Student: How can a binder cover a patch where greasy leucine, isoleucine, valine and aromatic side chains lie right beside positively charged lysine and arginine? That is the problem at this mostly helical site on regulatory protein RecX from Muribaculaceae.

The target sequence is: MTKKEFEERTGYTIPEDRYKEIEAMYLEAGEGIDKDAFCKDFKHHSDSVLLYRYYQQSTNLKEKLDDLRAERLETARLLIKEAADIDSATLRNQAIKLLGHKTYLREKIKLGIEFDAYDYELVTEFL

The starting 90-residue minibinder is: SIEKEENLEFFRELLRLLRENARSKESKGEPVPFKLKQKILFQEVIVEATKAKSPEKREKLKELGKEIARAKDEETLERLREKFREILRQ

The two are predicted to dock like this:
Amino acid sequence: MTKKEFEERTGYTIPEDRYKEIEAMYLEAGEGIDKDAFCKDFKHHSDSVLLYRYYQQSTNLKEKLDDLRAERLETARLLIKEAADIDSATLRNQAIKLLGHKTYLREKIKLGIEFDAYDYELVTEFL
Amino acid sequence: SIEKEENLEFFRELLRLLRENARSKESKGEPVPFKLKQKILFQEVIVEATKAKSPEKREKLKELGKEIARAKDEETLERLREKFREILRQ
Repeated sequence: MTKKEFEERTGYTIPEDRYKEIEAMYLEAGEGIDKDAFCKDFKHHSDSVLLYRYYQQSTNLKEKLDDLRAERLETARLLIKEAADIDSATLRNQAIKLLGHKTYLREKIKLGIEFDAYDYELVTEFL
Repeated sequence: SIEKEENLEFFRELLRLLRENARSKESKGEPVPFKLKQKILFQEVIVEATKAKSPEKREKLKELGKEIARAKDEETLERLREKFREILRQ
């Protein structure tokens, strides 16, 4: 959507810097949002409230996805620690299932946990 | 090949992380533990094995990696480090 098109649809005249903010929010929320629907919301409500509503929707979904990824990583790190503490191949395999082999090795190093014979063998399988 | 380059990048990343752990110990005035020295030397060997163009050199480096993984003291590790240097000079 162009600045001229937005101004035609809404009847507003706005500075270029302000339109860049509006365009960013339209692009962030724009998949599945019709141009006329987006512009009508601006005509009927204060633009600051509606701009933050559309922006917050997109940001909340991204934040939720990031939170879920962080939770998965933290669960796997706990499994790695416990697997080493009790020498459990089962817990190690669950951590590998969550992370994959490469990320498992990376996180084990970050945790400062020693490699066992399985870990050394796993690295050489990538040769 | 794309797979070889991706593995080399991954192995270099692991080596970087291990070296960061060692530098952290040194910055605190602590000795680098044997097990960490072992992992670092092992990973150095794996990086060179991945880079090696000769299958013969690659196999020598792969076997050296297995010896490093089995090492139990610093004297053994230093002998294996010298063996590593010798292979790289070939």

Tutor: It has to bury the nonpolar surface while leaving the charges with water or a partner. Structures and outcomes here are computed, not measured, with each effect reflecting how a prediction model rates the interface.

Student: What does F42A do in the first round?

Tutor: It underperforms the start by a wide margin in silico. F42, on binder helix 2, rests against target Y120 and V123, and with alanine there is no reliable placement of the binder. Removing the ring probably leaves a hole in the interface.

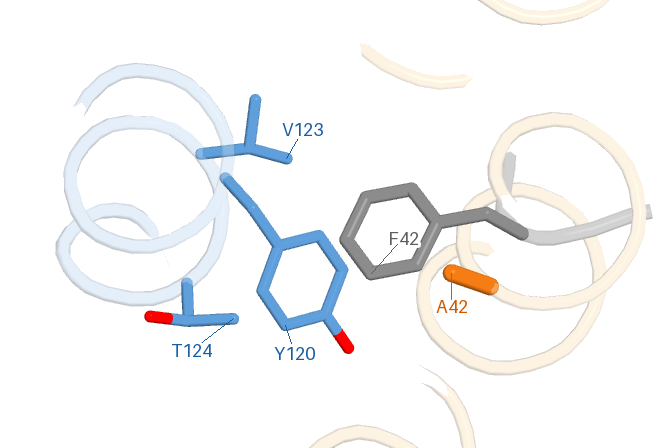
F42A is shown near target Y120, V123 and T124, with the old side chain gray, the new one orange and target residues blue. These views use one predicted model apiece and draw its polar contacts as dashes; the text goes by what most predictions agree on, which may be fewer bonds.

Student: What about N7A with L14M, both on helix 1?

Tutor: The pair is expected to be a far weaker binder. Binder N7 hydrogen bonds to target K102 and the backbone of F126, while L14 nestles against target L105, R106 and I109. The variant has no trustworthy pose, and either lost hydrogen bonds or methionine's different shape could be responsible.

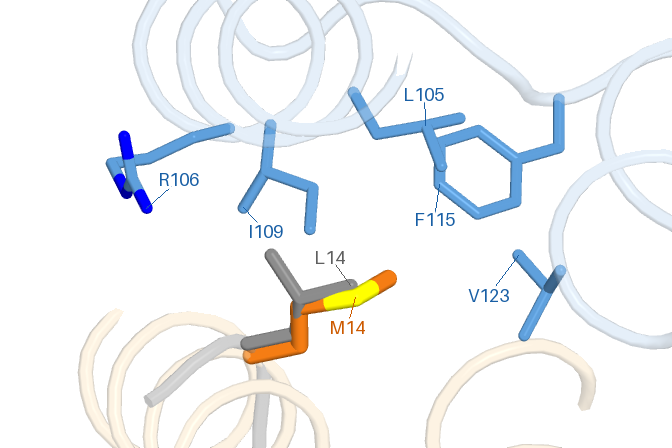
L14M is shown with target L105, R106, I109, F115 and V123.

Student: And L14F with A69D?

Tutor: That underperforms badly in silico, leaving the binding geometry uncertain. Phenylalanine may crowd the space leucine fills, and aspartate puts a charge where A69, on binder helix 3, meets target Y120. This round cannot separate the two.

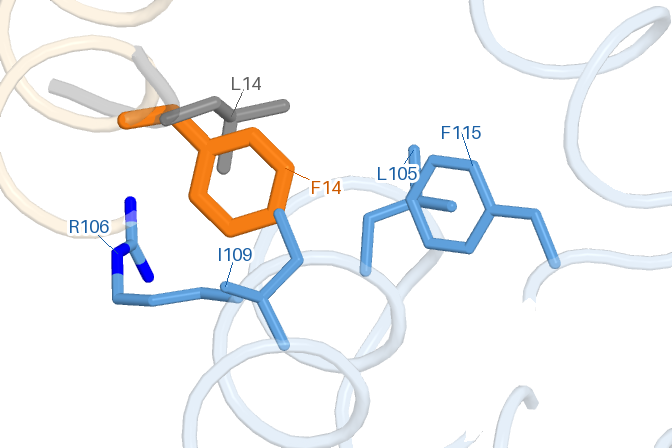
L14F, laid onto the earlier design's pose, appears beside target L105, R106, I109 and F115.

Student: How do E3Q and G65A fare?

Tutor: Together they outperform the start in silico, and both stay in the best design so far. Neither position touches the target steadily, before or after, though binder F10 gains contact with target R106 and binder Q38 with target Y120. Alanine may steady helix 3 better than glycine does, but the contacts do not reveal which edit helps.

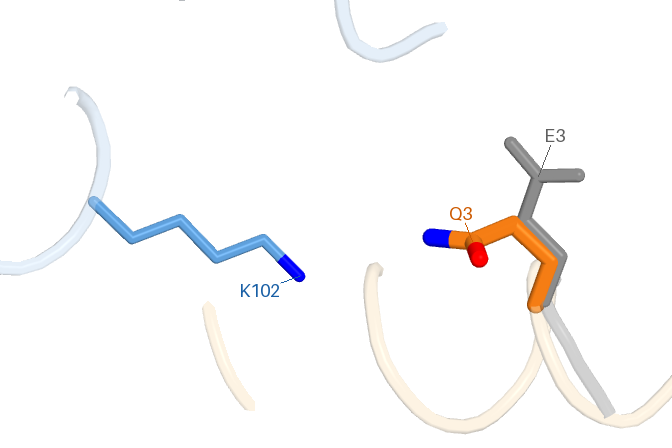
E3Q is shown with target K102.

Student: What happens with E13N on that design?

Tutor: A weaker binder is expected. E13, on binder helix 1, lies along target R106 and forms a salt bridge with it. Asparagine offers only a neutral hydrogen bond, and binder L14 also loses target L105. The negative charge seems useful here.

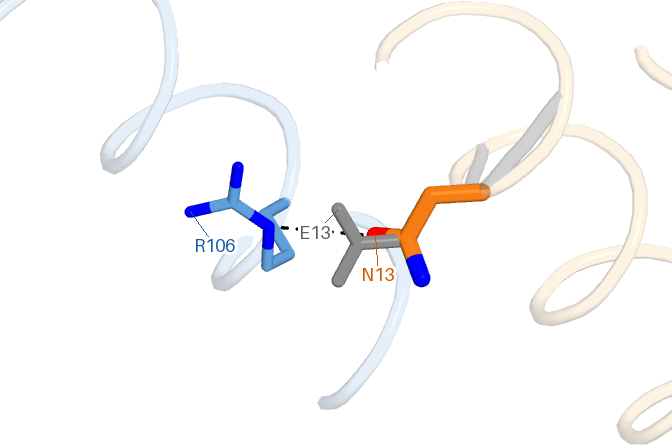
E13N is shown beside target R106.

Student: Suppose F10K, E13K and A69V come together?

Tutor: They underperform severely in silico, with no dependable pose. Binder F10 covers target K102, L105, R106 and F126, so the lysines replace both a broad contact and the salt bridge with charges that probably repel this basic stretch. Valine also adds bulk near target Y120, with an unknown share in the result.

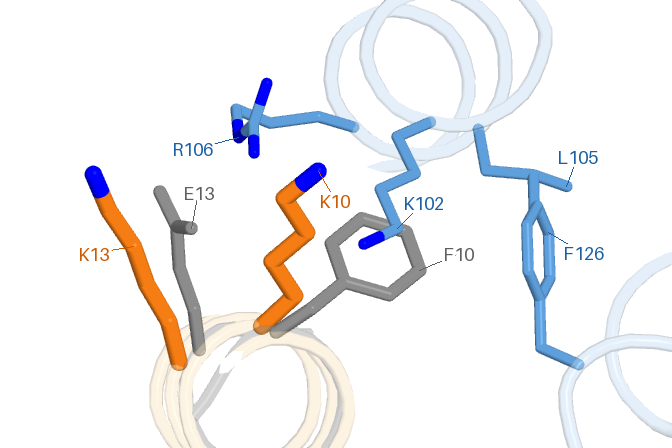
F10K and E13K, laid onto the earlier design's pose, appear with target K102, L105, R106 and F126.

Student: What of S24N, K57R and R58F?

Tutor: This variant is expected to be a stronger binder, and all three edits carry forward. On binder helix 3, R58 has no steady target contact, whereas F58 reaches target L127, which binder A49 stops touching. Positions 24 and 57 make no steady contact in either form. The new nonpolar contact is a plausible cause, although it is not tested alone.

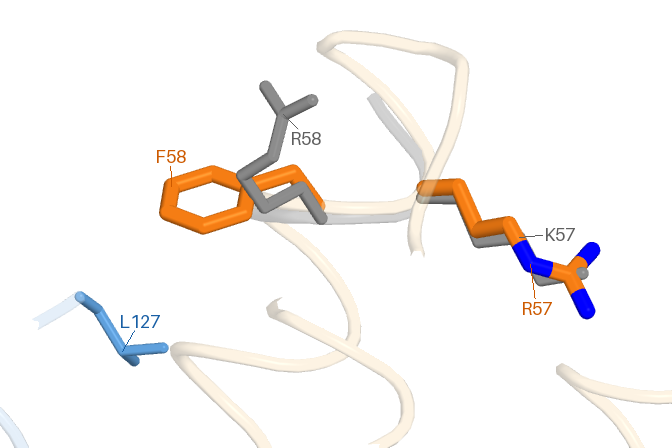
R58F and K57R are shown with target L127.

Student: How does I46A compare?

Tutor: It underperforms the best design so far in silico. I46, on binder helix 2, spans target V123 and L127, while alanine only grazes L127. Binder N7 gains contact with target F126, apparently too little to make up for the missing bulk.

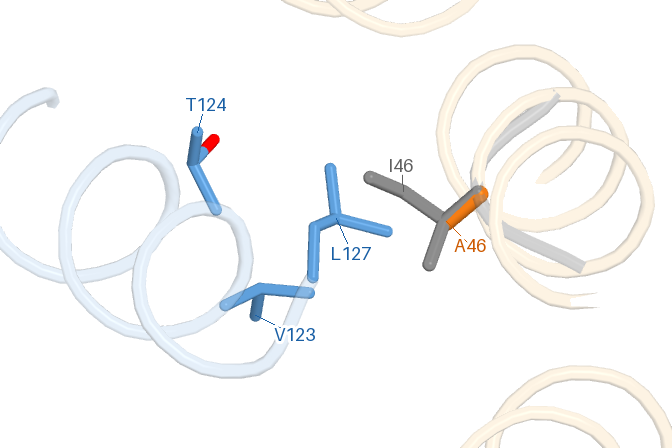
I46A is shown near target V123, T124 and L127.

Student: And F10I with N21F?

Tutor: Expect a much weaker binder, one the prediction cannot place with confidence. Isoleucine lacks the flat ring that binder F10 lays over target K102, L105 and R106. Phenylalanine cannot replace the hydrogen bond from binder N21 to the backbone of target I109. Either loss could matter.

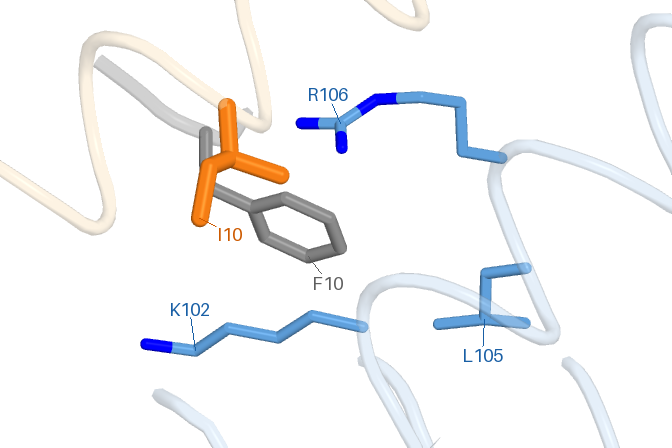
F10I is shown with target K102, L105 and R106.

Student: What does the round with F11L and L18Y give?

Tutor: It underperforms heavily in silico. On binder helix 1, F11 touches target V123, F126 and L127, but leucine keeps only F126. Y18 retains L18's contact with target I109 and adds F115. Nearby, binder L14 loses target L105, and binder L17 shifts from target K110 to I109. Reduced coverage at position 11 may be the problem, though the bulkier tyrosine could contribute.

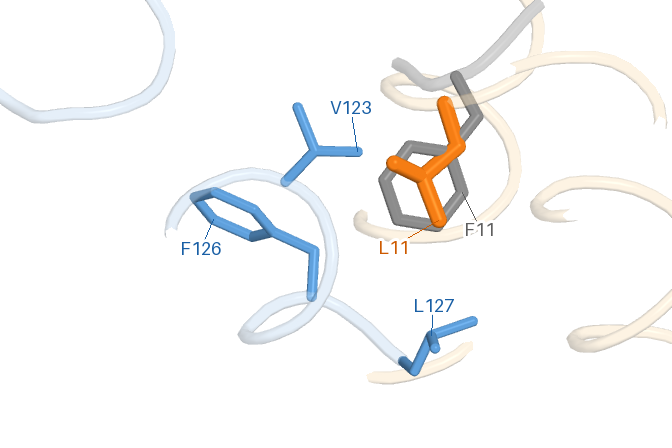
F11L is shown with target V123, F126 and L127.

Student: What about F11Y with E13K?

Tutor: A far weaker binder is expected. Of F11's target partners, tyrosine keeps only L127, and K13 gives up the salt bridge to target R106. Binder F10 and L14 both lose target L105, and N7 loses its hydrogen bond to target F126, although binder K66 reaches target T124. The added hydroxyl, the reversed charge or both may unseat helix 1.

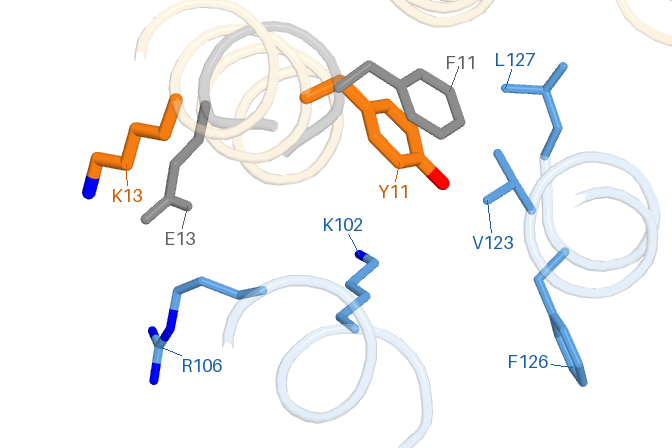
F11Y and E13K are shown with target K102, R106, V123, F126 and L127.

Student: How do F10L and I46V turn out?

Tutor: In silico, they underperform by a large margin. Binder L10 keeps target K102 but loses L105 and R106, and V46 keeps target V123 but loses L127. The hydrogen bond from binder N7 to target K102 also disappears. Both replacements are still nonpolar, which suggests that size and shape matter too.

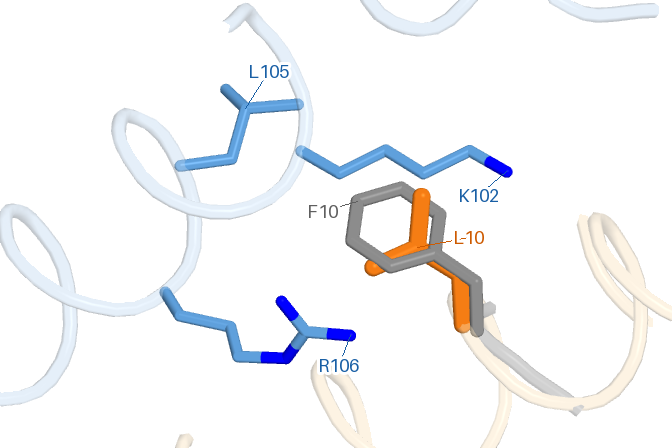
F10L is shown beside target K102, L105 and R106.

Student: And E13D with L14E?

Tutor: That design is expected to bind far more weakly, and its pose is unresolved. Aspartate keeps the charge but has less reach toward target R106. Glutamate at binder position 14 brings a charge to where leucine meets target L105 and I109, and burying it would probably be costly even with arginine nearby.

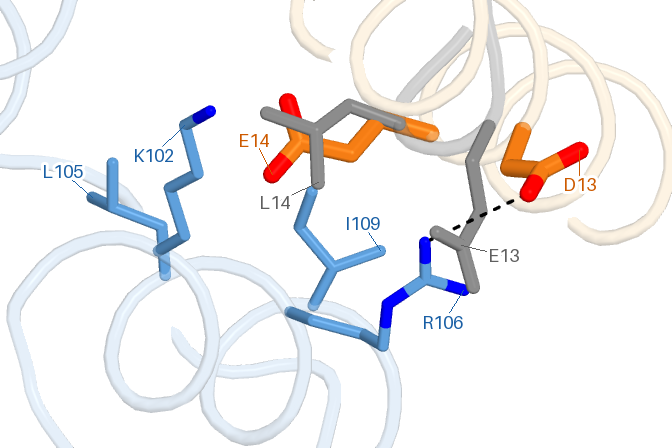
L14E and E13D are shown with target K102, L105, R106 and I109.

Student: What follows from E13S, T50R and A69F?

Tutor: The combination underperforms in silico. On binder helix 2, R50 leans on target L127, which T50 hardly reaches, and F69 adds target E121 to its Y120 contact. However, S13 trades the salt bridge with target R106 for a hydrogen bond. That resembles E13N, so the lost charge may outweigh the added contacts.

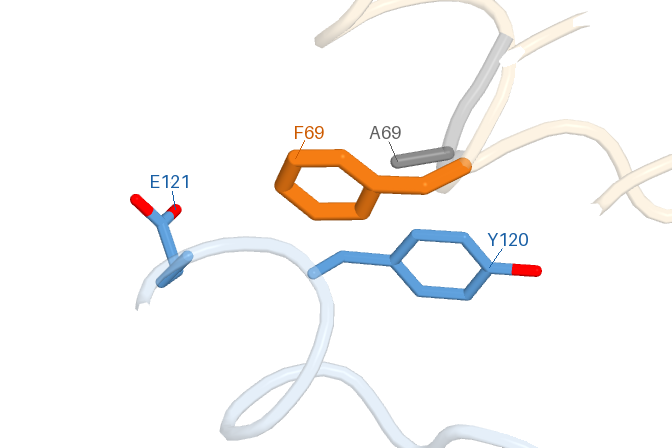
A69F is shown with target Y120 and E121.

Student: How about L14V, Q38D and F42L?

Tutor: They underperform drastically in silico, and no convincing complex emerges. Binder L14 normally meets target L105, R106 and I109, while Q38 and F42 both touch target Y120, and F42 also V123. All three side chains shrink and one gains a charge, plausibly loosening the fit of both helices.

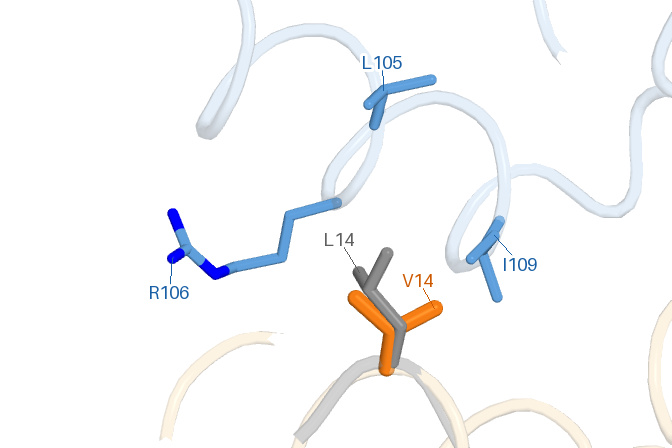
L14V, laid onto the earlier design's pose, appears with target L105, R106 and I109.

Student: What do E13V and A69W do?

Tutor: The expected result is a much weaker binder. Valine loses the salt bridge and only brushes target R106. Tryptophan extends binder position 69 from target Y120 to E121 and T124 as well, but that wider contact either fails to compensate or adds strain of its own.

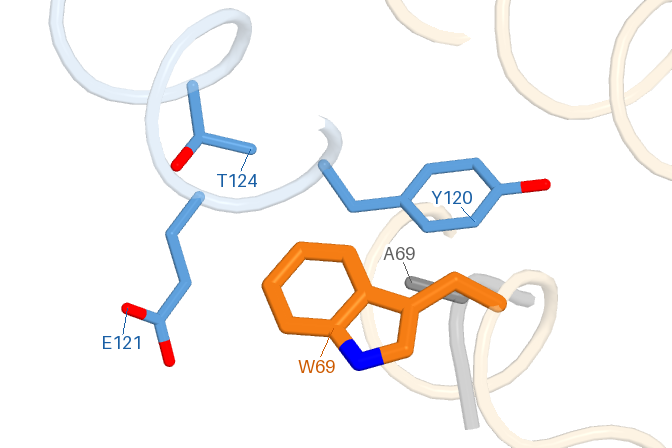
A69W is shown with target Y120, E121 and T124.

Student: And L18Q alone?

Tutor: It performs about the same in silico and is not kept. Glutamine touches target I109 just as leucine does. Its methylene groups may supply enough nonpolar surface at this spot on binder helix 1.

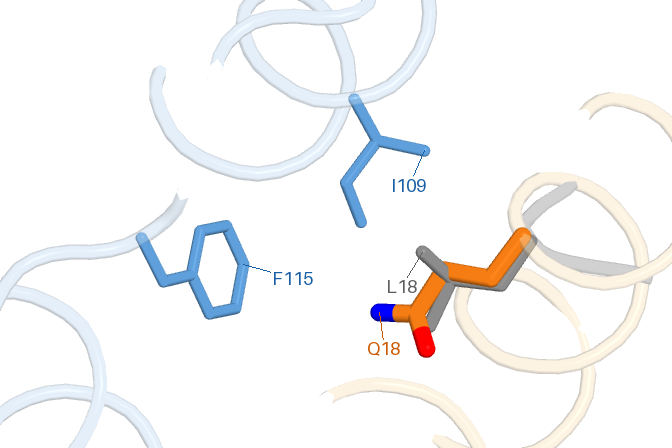
L18Q is shown near target I109 and F115.

Student: What about A69S alone?

Tutor: Predicted binding is essentially unchanged, so A69 stays. Serine preserves the contact with target Y120, suggesting that a small side chain fits here with or without a hydroxyl.

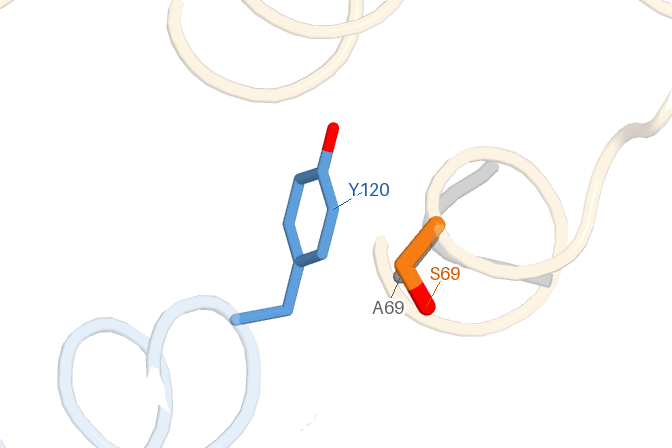
A69S is shown beside target Y120.

Student: How does K39A fare?

Tutor: It outperforms the best design so far in silico and is kept. K39, on binder helix 2, lies against target F115 and Y120. A39 instead hydrogen bonds to Y120 through its own backbone, and binder L17 gains target I109. Removing a long, charged side chain may let the helix settle more comfortably against these aromatic residues.

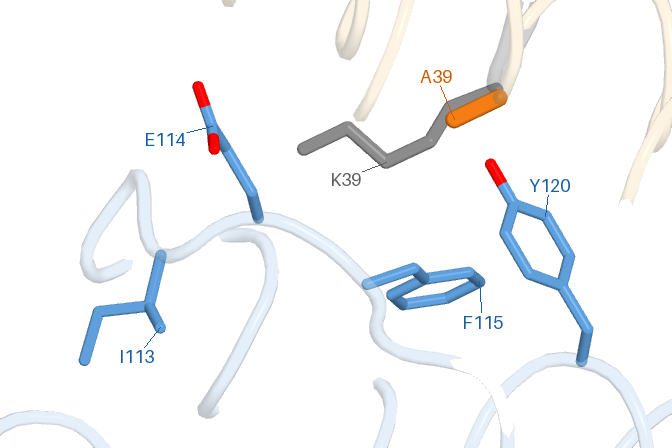
K39A is shown with target I113, E114, F115 and Y120.

Student: Which design comes out best overall?

Tutor: The one carrying E3Q, S24N, K39A, K57R, R58F and G65A. It far outperforms the start in silico, and its interface is predicted with confidence.

Its sequence is: SIQKEENLEFFRELLRLLRENARNKESKGEPVPFKLKQAILFQEVIVEATKAKSPERFEKLKELAKEIARAKDEETLERLREKFREILRQ

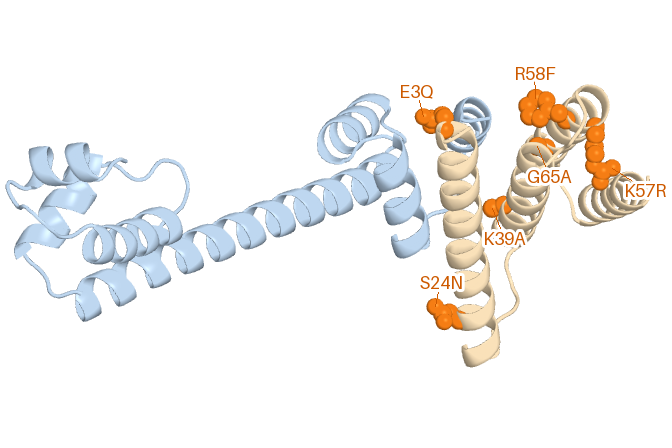
The whole final complex shows the target in pale blue and the binder in pale orange, with side chains that differ from the start as orange spheres.

Student: So what does this target want from a binder?

Tutor: The predictions favor a closely fitted nonpolar core. On binder helix 1, that means aromatic F10 over target K102, L105 and R106, aromatic F11 against V123, F126 and L127, and leucine at 14 against L105 and I109. On helix 2, it means the ring of F42 on target Y120 and V123, and the full length of I46 reaching V123 and L127. Single edits support positions 42 and 46, while the evidence for 10, 11 and 14 comes from combinations.

Around that core, they favor glutamate at binder 13 to pair with target R106, and alanine over lysine at 39. The best design also keeps the hydrogen bonds of N7 and N21 and adds F58 against target L127, though none of these is isolated. Binder position 18 tolerates glutamine, and 69 tolerates serine. The predictions argue against shrinking, reshaping or charging the core residues, removing or reversing the charge at 13, and counting on extra bulk at 69 to make up for a lost salt bridge.